# Variants of a minibinder against a flavobacterial LEA-2 domain protein

The target was the late embryogenesis abundant protein LEA-2 subgroup domain-containing protein from Flavobacteriia.

Target sequence: MCSNVLLAQNKSNFIFEESIYTIEIQLENGKNFLELDKENKFQIITKNVEPVNMMCSGQNLKRGKLSADKNITNWSLTIIKEGLKNEEYTLSISFRGKKGKLFTHQFLLPVKQN

Starting binder sequence: NDVVSEEQIEESFRIARKILKKVKKLLRKKKVKKKEVEVIIKLKVKVNGKIKWVTFPILLSQAQINQ

Computed backbone of the complex, before any changes:
């Protein structure tokens, strides 16, 4: 039981998979945590999710440089302590699937304090 | 509740589509020849009395512009 829970937690923190749709959050330098009081750069990597059908929301979320790959978007965020729940940052992504269904997923990204 | 509701998300998509149609029309009129054009749409959504921003990171190809 416990080992299966650990595997699901690691996958769900940074990866959304449902039907043909995949969304992955890749933090800069291969990190698996965000840091307080600094700019955190990351990429959103998608499969079968067109950018025209995707909406992103989060505290101090900013669009980064244009990527050469349309399935990869660059982003940054800065975390203030007041925006955290249980030492996690919430990145909300919504997209419309190919059949018109709306999908919404909350990425709960761990935040390491000093 | 500090998340955008499903109704607000649907409304945001509807508004973004209307804006995108206007942007596509402008791009066609100006005969923009770029291979891809990035259109970033930011909308305000009120959640529990606080303003939250939602971002559509739209990337248009020439085929999508002329659609």
């Amino acid at each position: 039981m416990c080992s299966n829970v650990l595997l699901a937690q690691n996958k769900s923190n940074f990866i959304f998979e449902e039907s043909i749709y995949t969304i992955e959050i890749q933090l800069e330098n291969g990190k698996n945590f965000l840091e307080l009081d600094k700019e955190n750069k990351f990429q959103i990597i998608t499969k079968n999710v067109e950018p025209v059908n995707m909406m992103c929301s989060g505290q101090n979320l900013k669009r980064g440089k244009l990527s050469a790959d349309k399935n990869i978007t660059n982003w940054s965020l800065t975390i203030i302590k007041e925006g955290l729940k249980n030492e996690e940052y919430t990145l909300s992504i919504s997209f419309r699937g190919k059949k018109g269904k709306l999908f919404t997923h909350q990425f709960l990204l761990p935040v390491k304090q000093n | 509740n500090d998340v955008v509701s499903e109704e607000q998300i649907e409304e945001s998509f509807r508004i973004a589509r209307k804006i995108l149609k206007k942007v596509k029309k402008l791009l066609r009129k100006k005969k923009v020849k770029k291979k891809e054009v990035e259109v970033i749409i930011k909308l305000k959504v009120k959640v529990n009395g606080k303003i939250k921003w939602v971002t559509f990171p739209i990337l248009l190809s020439q085929a999508q512009i002329n659609q």

All structures and effects on binding were computed rather than measured, and they may be mistaken.

Trial 1. Glu10Thr shortened a residue in the binder's first helix that formed a salt bridge with target Arg96 and lay against Leu102. The variant was an equally good predicted binder, and the starting design was retained. Threonine only grazed both target residues, which suggested that the salt bridge contributed little.

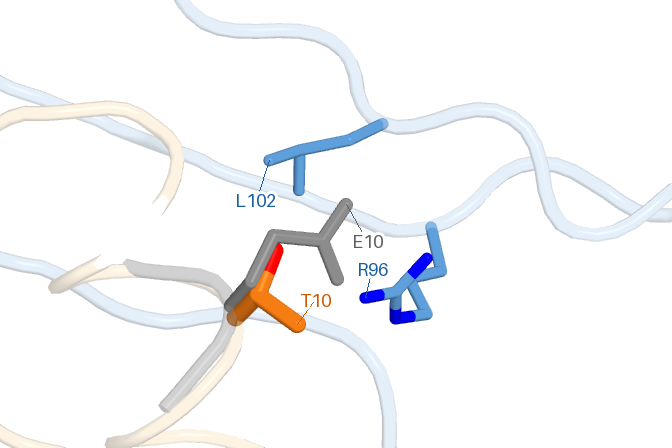
Glu10Thr beside target Arg96 and Leu102, with the old side chain in gray, the new one in orange and target residues in blue. In every panel, a dashed line is a polar contact in that particular model; the text goes by what most predictions agree on, which may be fewer bonds.

Trial 2. Glu38Asp/Lys52Leu changed a first-strand glutamate that paired with target Arg63 and touched Leu66, and a second-strand lysine with no lasting target contact. This gave a better predicted binder, and both edits were carried forward. Aspartate kept the glutamate's contacts, leucine found no steady partner, and binder Trp53 lost a backbone hydrogen bond to target Ser57. The contacts did not explain the gain, and neither edit could be credited alone.

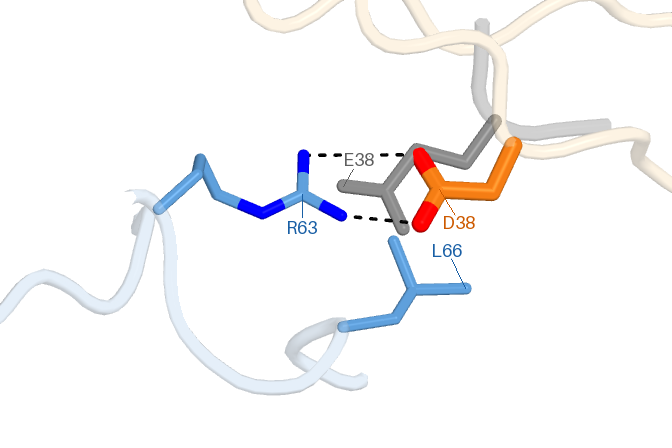
Glu38Asp beside target Arg63 and Leu66.

Trial 3. Phe13Tyr added a hydroxyl to a first-helix ring that rested against target Asn53, Met55, Ser94, Phe95 and Leu102. A poorer predicted binder resulted. Tyrosine hydrogen-bonded to the backbone of target Asn53 and Ser94 and exchanged the Phe95 contact for one with Arg96. The new bonds may not have repaid the cost of stripping water from the hydroxyl.

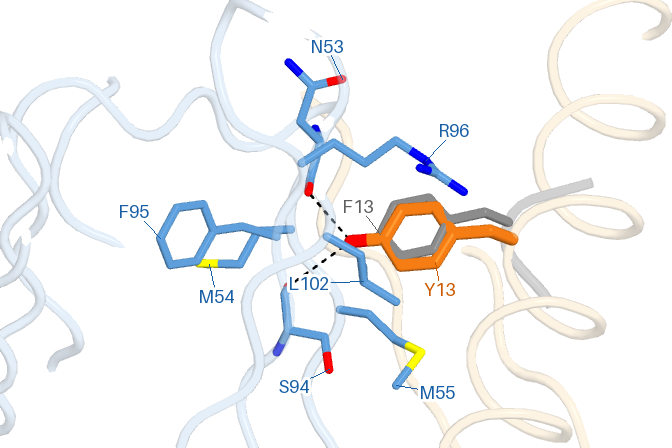
Phe13Tyr among target Asn53, Met55, Ser94, Phe95, Arg96 and Leu102.

Trial 4. Leu59Gln put a polar amide in place of a second-strand leucine that touched target Leu66. The variant was neither a better nor a poorer predicted binder and was set aside. Glutamine still reached Leu66, while binder Glu6 gained contact with target Leu102. Position 59 apparently did not require a fully hydrophobic side chain.

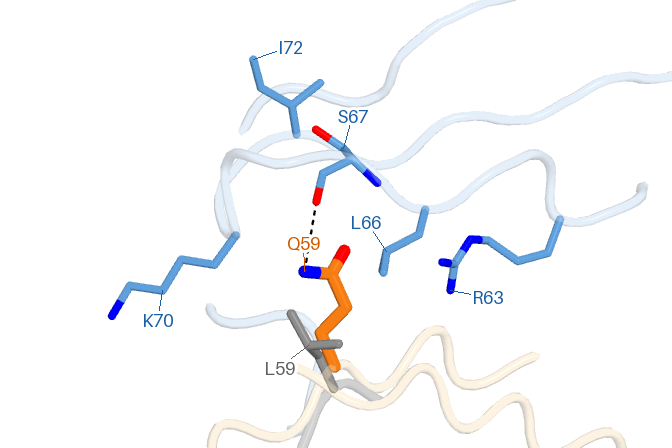
Leu59Gln near target Arg63, Leu66 and Lys70.

Trial 5. Val4Thr/Glu10Asp altered a loop valine that brushed target Ser57 and the helix glutamate that met target Arg96 and Leu102. The pair made a poorer predicted binder than the best design so far. No reliable bound arrangement emerged, so the new contacts were unknown. Since threonine had been tolerated at position 10, a lost salt bridge alone seemed an unlikely cause.

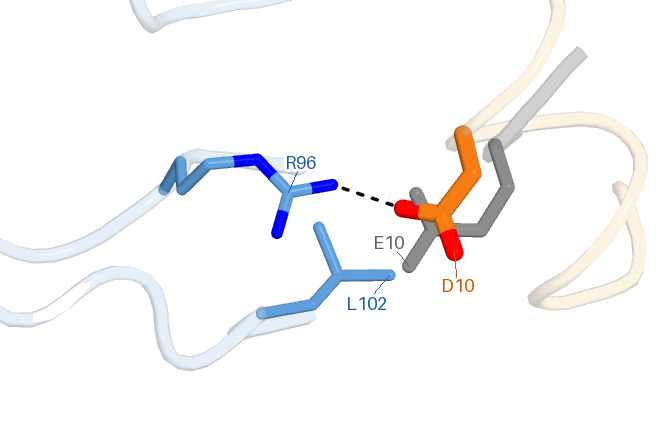
Glu10Asp beside target Arg96 and Leu102.

Trial 6. Thr55Ile replaced a second-strand residue that shared a backbone hydrogen bond with target Cys56 and leaned on Trp75. The design became a better predicted binder, and the edit was kept. Isoleucine preserved both contacts and also reached target Leu61, Lys62 and Arg63, while binder Asn1 gained a hydrogen bond to target Thr90. The larger nonpolar side chain probably filled this patch more completely, while retaining the beta branching that suits a strand.

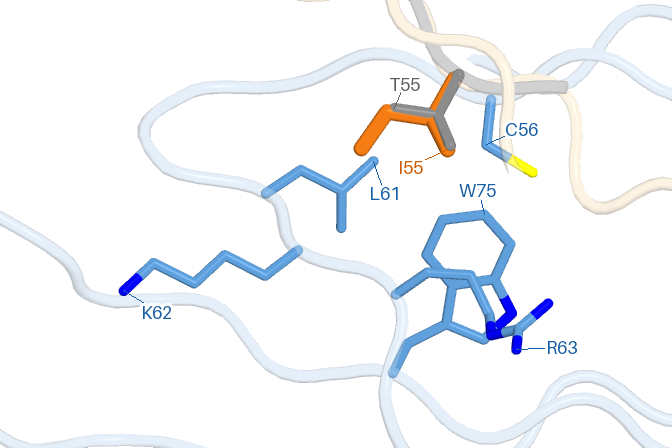
Thr55Ile among target Cys56, Leu61, Lys62, Arg63 and Trp75.

Trial 7. Glu36Met removed the charge from a first-strand residue that only skimmed target Lys70. As a predicted binder, the variant was level with the best design so far, which stayed in place. Methionine made no persistent target contact, so this position probably lay too far out to matter much.

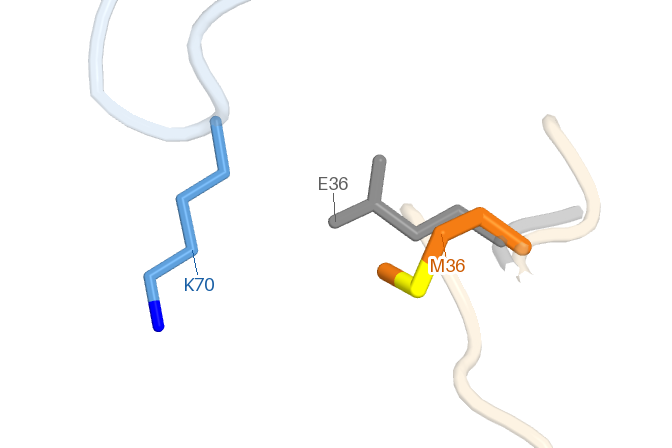
Glu36Met near target Lys70.

Trial 8. Asp2Glu/Val3Glu changed the binder's N-terminal loop, where the aspartate had no regular partner and the valine lay against target Gln106. The outcome was a poorer predicted binder. Glu2 remained unengaged, Glu3 hydrogen-bonded to Gln106, and binder Glu6 met target Leu102. However, binder Asn1, Ile55 and Leu59 lost their respective contacts with target Thr90, Lys62 and Lys70. These scattered losses may have outweighed the gains, although the two edits were not separated.

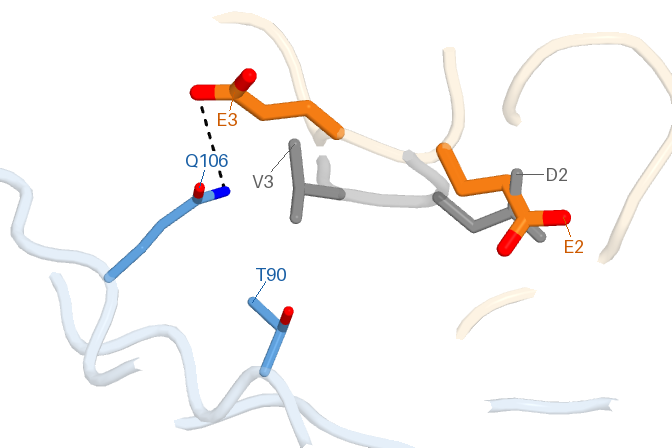
Asp2Glu/Val3Glu near target Thr90 and Gln106.

Trial 9. Phe13Leu/Phe56Tyr altered two binder rings that touched target Met55, one from the helix and one from the second strand. Phe13 also met target Asn53, Ser94, Phe95 and Leu102. Together the edits produced a far poorer predicted binder, which could not be placed on the target with confidence. Shrinking one side chain and making the other more polar may have disrupted the hydrophobic cover over Met55.

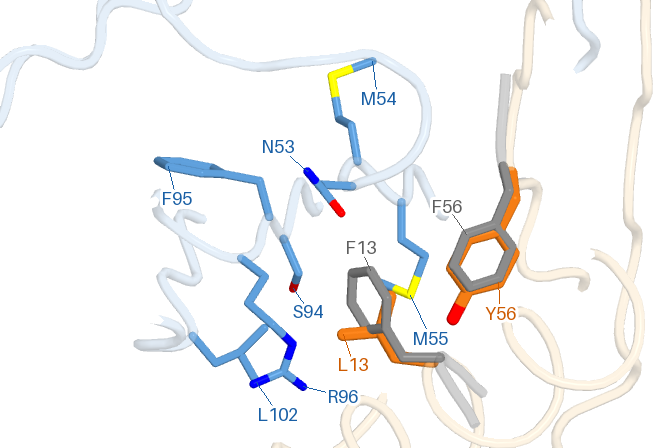
Phe13Leu/Phe56Tyr around target Asn53, Met55, Ser94, Phe95 and Leu102.

Trial 10. Ile9Met exchanged a first-helix isoleucine seated among target Met55, Ser94, Leu102 and Thr104. This single edit yielded a far poorer predicted binder. Methionine touched the same residues, so the contacts alone did not account for the drop. The site may have favored a compact, branched shape over a long, flexible chain that loses more freedom when packed.

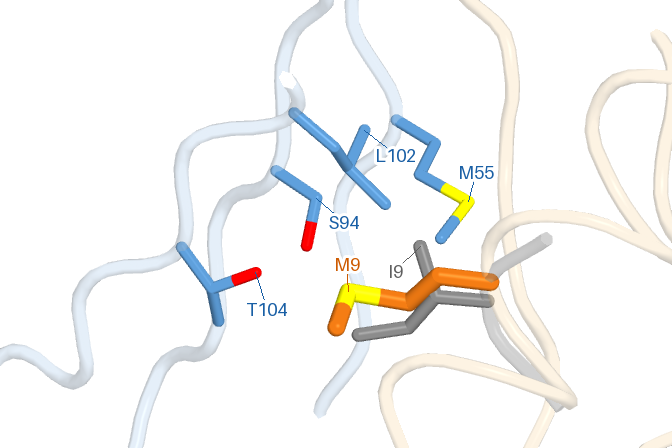
Ile9Met among target Met55, Ser94, Leu102 and Thr104.

Trial 11. Glu10Gln/Ile55Phe neutralized the helix partner of target Arg96 and enlarged the strand residue lying on target Leu61, Lys62, Arg63 and Trp75. The variant was a poorer predicted binder. Glutamine held Arg96 through a hydrogen bond, while phenylalanine kept the backbone pairing but lost Lys62 and Arg63. Binder Asn1 also parted from target Thr90, and binder Ile9 from target Thr104. An ill-fitting ring was a plausible cause, though neither edit was tested alone.

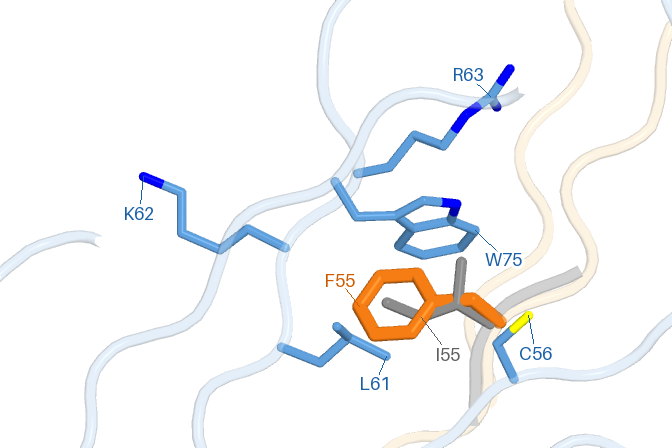
Ile55Phe among target Cys56, Leu61, Lys62, Arg63 and Trp75.

Trial 12. Leu59Ile moved the branch point of a second-strand side chain that, in the best design so far, touched target Leu66 and Lys70. It gave a comparable predicted binder and was not adopted. Isoleucine retained only Leu66, suggesting that the Lys70 contact was dispensable.

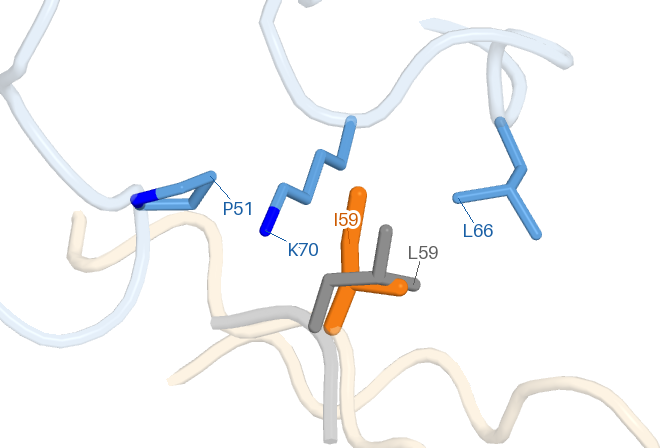
Leu59Ile near target Pro51, Leu66 and Lys70.

Trial 13. Trp53Asp put a small acidic residue in place of a second-strand tryptophan that made only glancing contact with target Cys56, Ser57 and Gly58. A better predicted binder emerged, and the edit was carried forward. Aspartate paired backbone to backbone with target Gly58, hydrogen-bonded to the backbone of Asn60 and Leu61, and rested against Leu61. Neighboring binder Leu52 now lay on target Gly58 and Gln59, although binder Leu59 lost target Lys70. A small hydrogen-bond acceptor probably let the strand settle against this turn of the target.

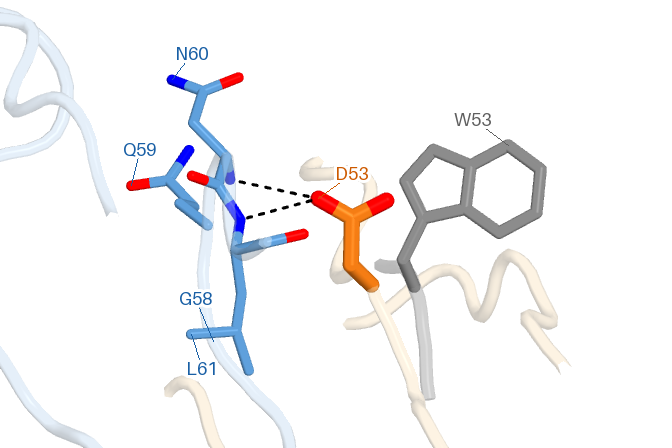
Trp53Asp beside target Gly58, Gln59, Asn60 and Leu61.

Trial 14. Asp53Tyr placed an aromatic ring where the binder's aspartate bonded to the backbone of target Gly58, Asn60 and Leu61. The result was a poorer predicted binder. Like tryptophan, tyrosine merely brushed target Cys56, Ser57 and Gly58. Binder Leu52 lost target Gly58, and binder Val54 lost target Ser57. A bulky ring seemed to keep the strand from approaching the turn.

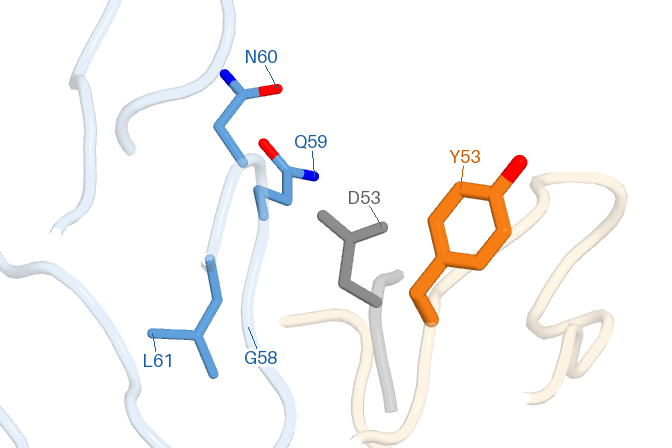
Asp53Tyr beside target Gly58, Gln59, Asn60 and Leu61.

Trial 15. Asp53Glu added a methylene to the same aspartate at the target's Gly58 to Leu61 turn. The two designs were similarly good predicted binders, so aspartate stayed. Glutamate kept the backbone bond with Gly58 and touched Asn60 and Leu61 without hydrogen-bonding to them. Close backbone pairing, shared by both acids and neither aromatic, probably mattered more than those extra bonds.

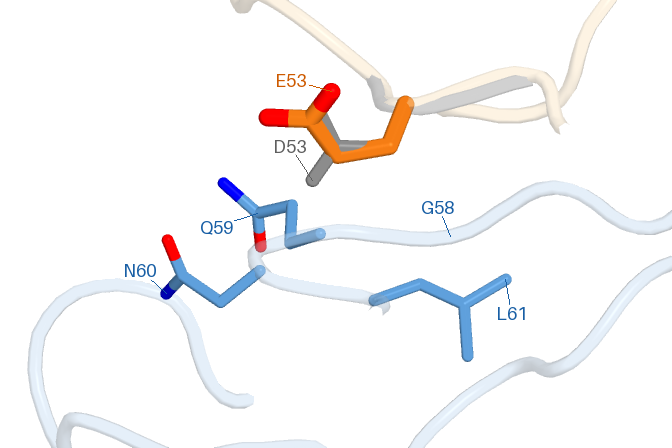
Asp53Glu beside target Gly58, Gln59, Asn60 and Leu61.

Trial 16. Val3Ile/Glu6Ile changed a loop valine lying on target Thr90 and Gln106 and a helix glutamate that scarcely reached target Leu102. The variant was about as good a predicted binder as the best design so far and was not kept. Binder Ile6 settled against Leu102, while Ile3 retained only Gln106. The gain and loss may have canceled, or both may have been minor.

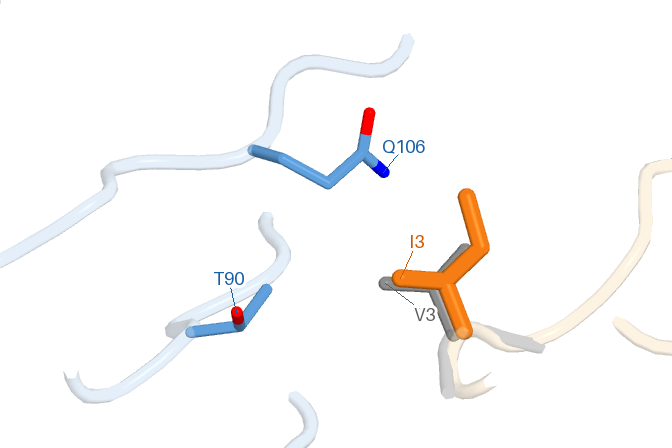
Val3Ile near target Thr90 and Gln106.

Trial 17. Glu6Asp/Val54Trp shortened the helix glutamate at the fringe of target Leu102 and enlarged a second-strand valine that touched target Met55 and Ser57. This combination was a far poorer predicted binder. Aspartate remained marginal, while tryptophan kept the valine's partners and hydrogen-bonded to Ser57. Binder Asp53 also gained a bond to Ser57, and binder Phe13 reached target Phe95. Yet binder Leu52 lost target Gly58 and Gln59, and binder Val3 lost target Gln106. The large ring may have displaced the adjoining strand segment, although Glu6Asp could have contributed.

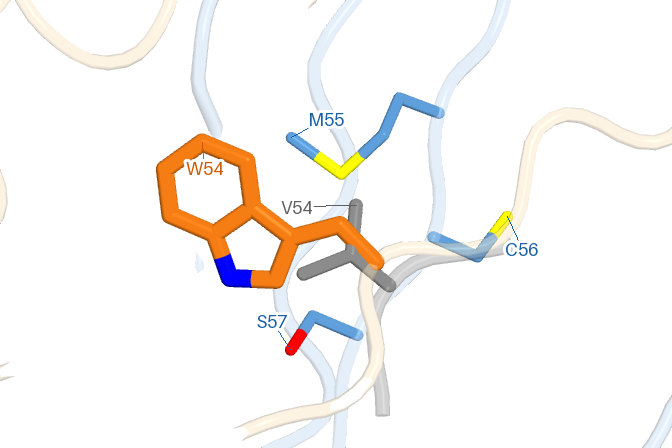
Val54Trp beside target Met55, Cys56 and Ser57.

Trial 18. Asp38Arg/Ile40Lys introduced positive charges into the binder's first strand. The aspartate had formed a salt bridge with target Arg63 and touched Leu66, and the isoleucine had leaned on Arg63. The edits left a roughly equivalent predicted binder and were not retained. Binder Arg38 lay against the like-charged Arg63 and hydrogen-bonded to the backbone of target Gly64, while Lys40 had no stable partner. Binder Lys42 gained a bond to the backbone of target Leu61. These bonds may have offset the repulsion, or the salt bridge may have been worth little.

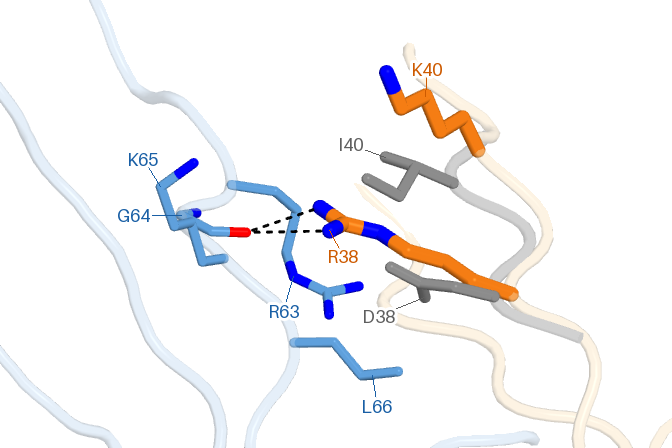
Asp38Arg/Ile40Lys near target Arg63, Gly64, Lys65 and Leu66.

Trial 19. Phe56Tyr added a hydroxyl to the second-strand ring resting on target Met55. On its own, this edit made a poorer predicted binder. Tyrosine still touched Met55, so the contacts offered no explanation, though the hydroxyl may have been unwelcome in nonpolar surroundings. The larger drop in trial 9 suggested that Phe13Leu had done additional harm there.

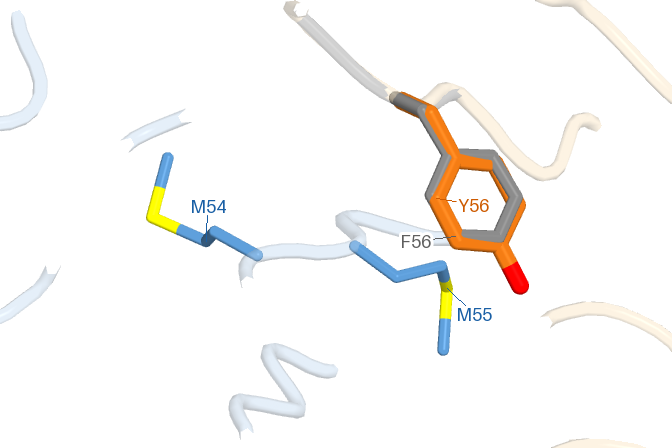
Phe56Tyr beside target Met54 and Met55.

The best design overall carried Glu38Asp/Lys52Leu/Trp53Asp/Thr55Ile. It was a far better predicted binder than the starting design, and its interface was modeled with confidence.

Final binder sequence: NDVVSEEQIEESFRIARKILKKVKKLLRKKKVKKKEVDVIIKLKVKVNGKILDVIFPILLSQAQINQ

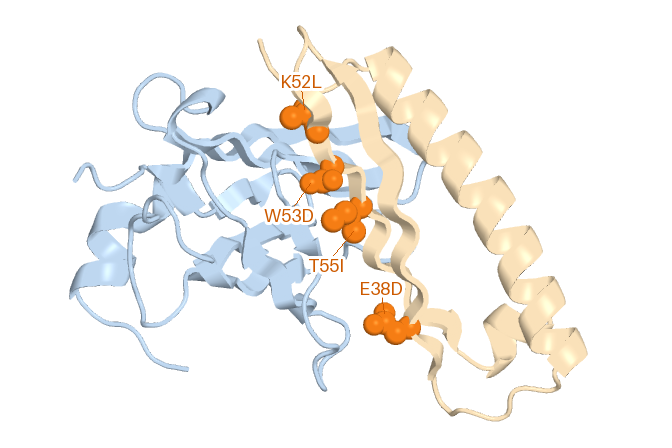
The final complex, with the target in pale blue, the binder in pale orange and side chains that differ from the start as orange spheres.

The predictions favored a binder whose second strand paired closely with the target backbone at Cys56 and Gly58. Along that strand, they preferred aspartate or glutamate to an aromatic residue at binder position 53, facing the target's turn. At position 55 they preferred isoleucine to threonine for covering the patch formed by target Leu61, Lys62, Arg63 and Trp75.

They also favored closely fitted nonpolar side chains around target Met55, supplied by binder Ile9, Phe13, Val54 and Phe56. The changes to avoid there were methionine at position 9 and tyrosine at 13 or 56, conservative as these looked. Leucine at 13, tryptophan at 54 and phenylalanine at 55 also appeared in poorer predicted binders, though only alongside other edits.

Binder positions 36 and 59 were more forgiving, and the salt bridges to target Arg96 and Arg63 were each lost in a variant with no evident predicted cost. Overall, the predictions favored side-chain fit and backbone pairing over charge pairing or simply adding hydrogen bonds.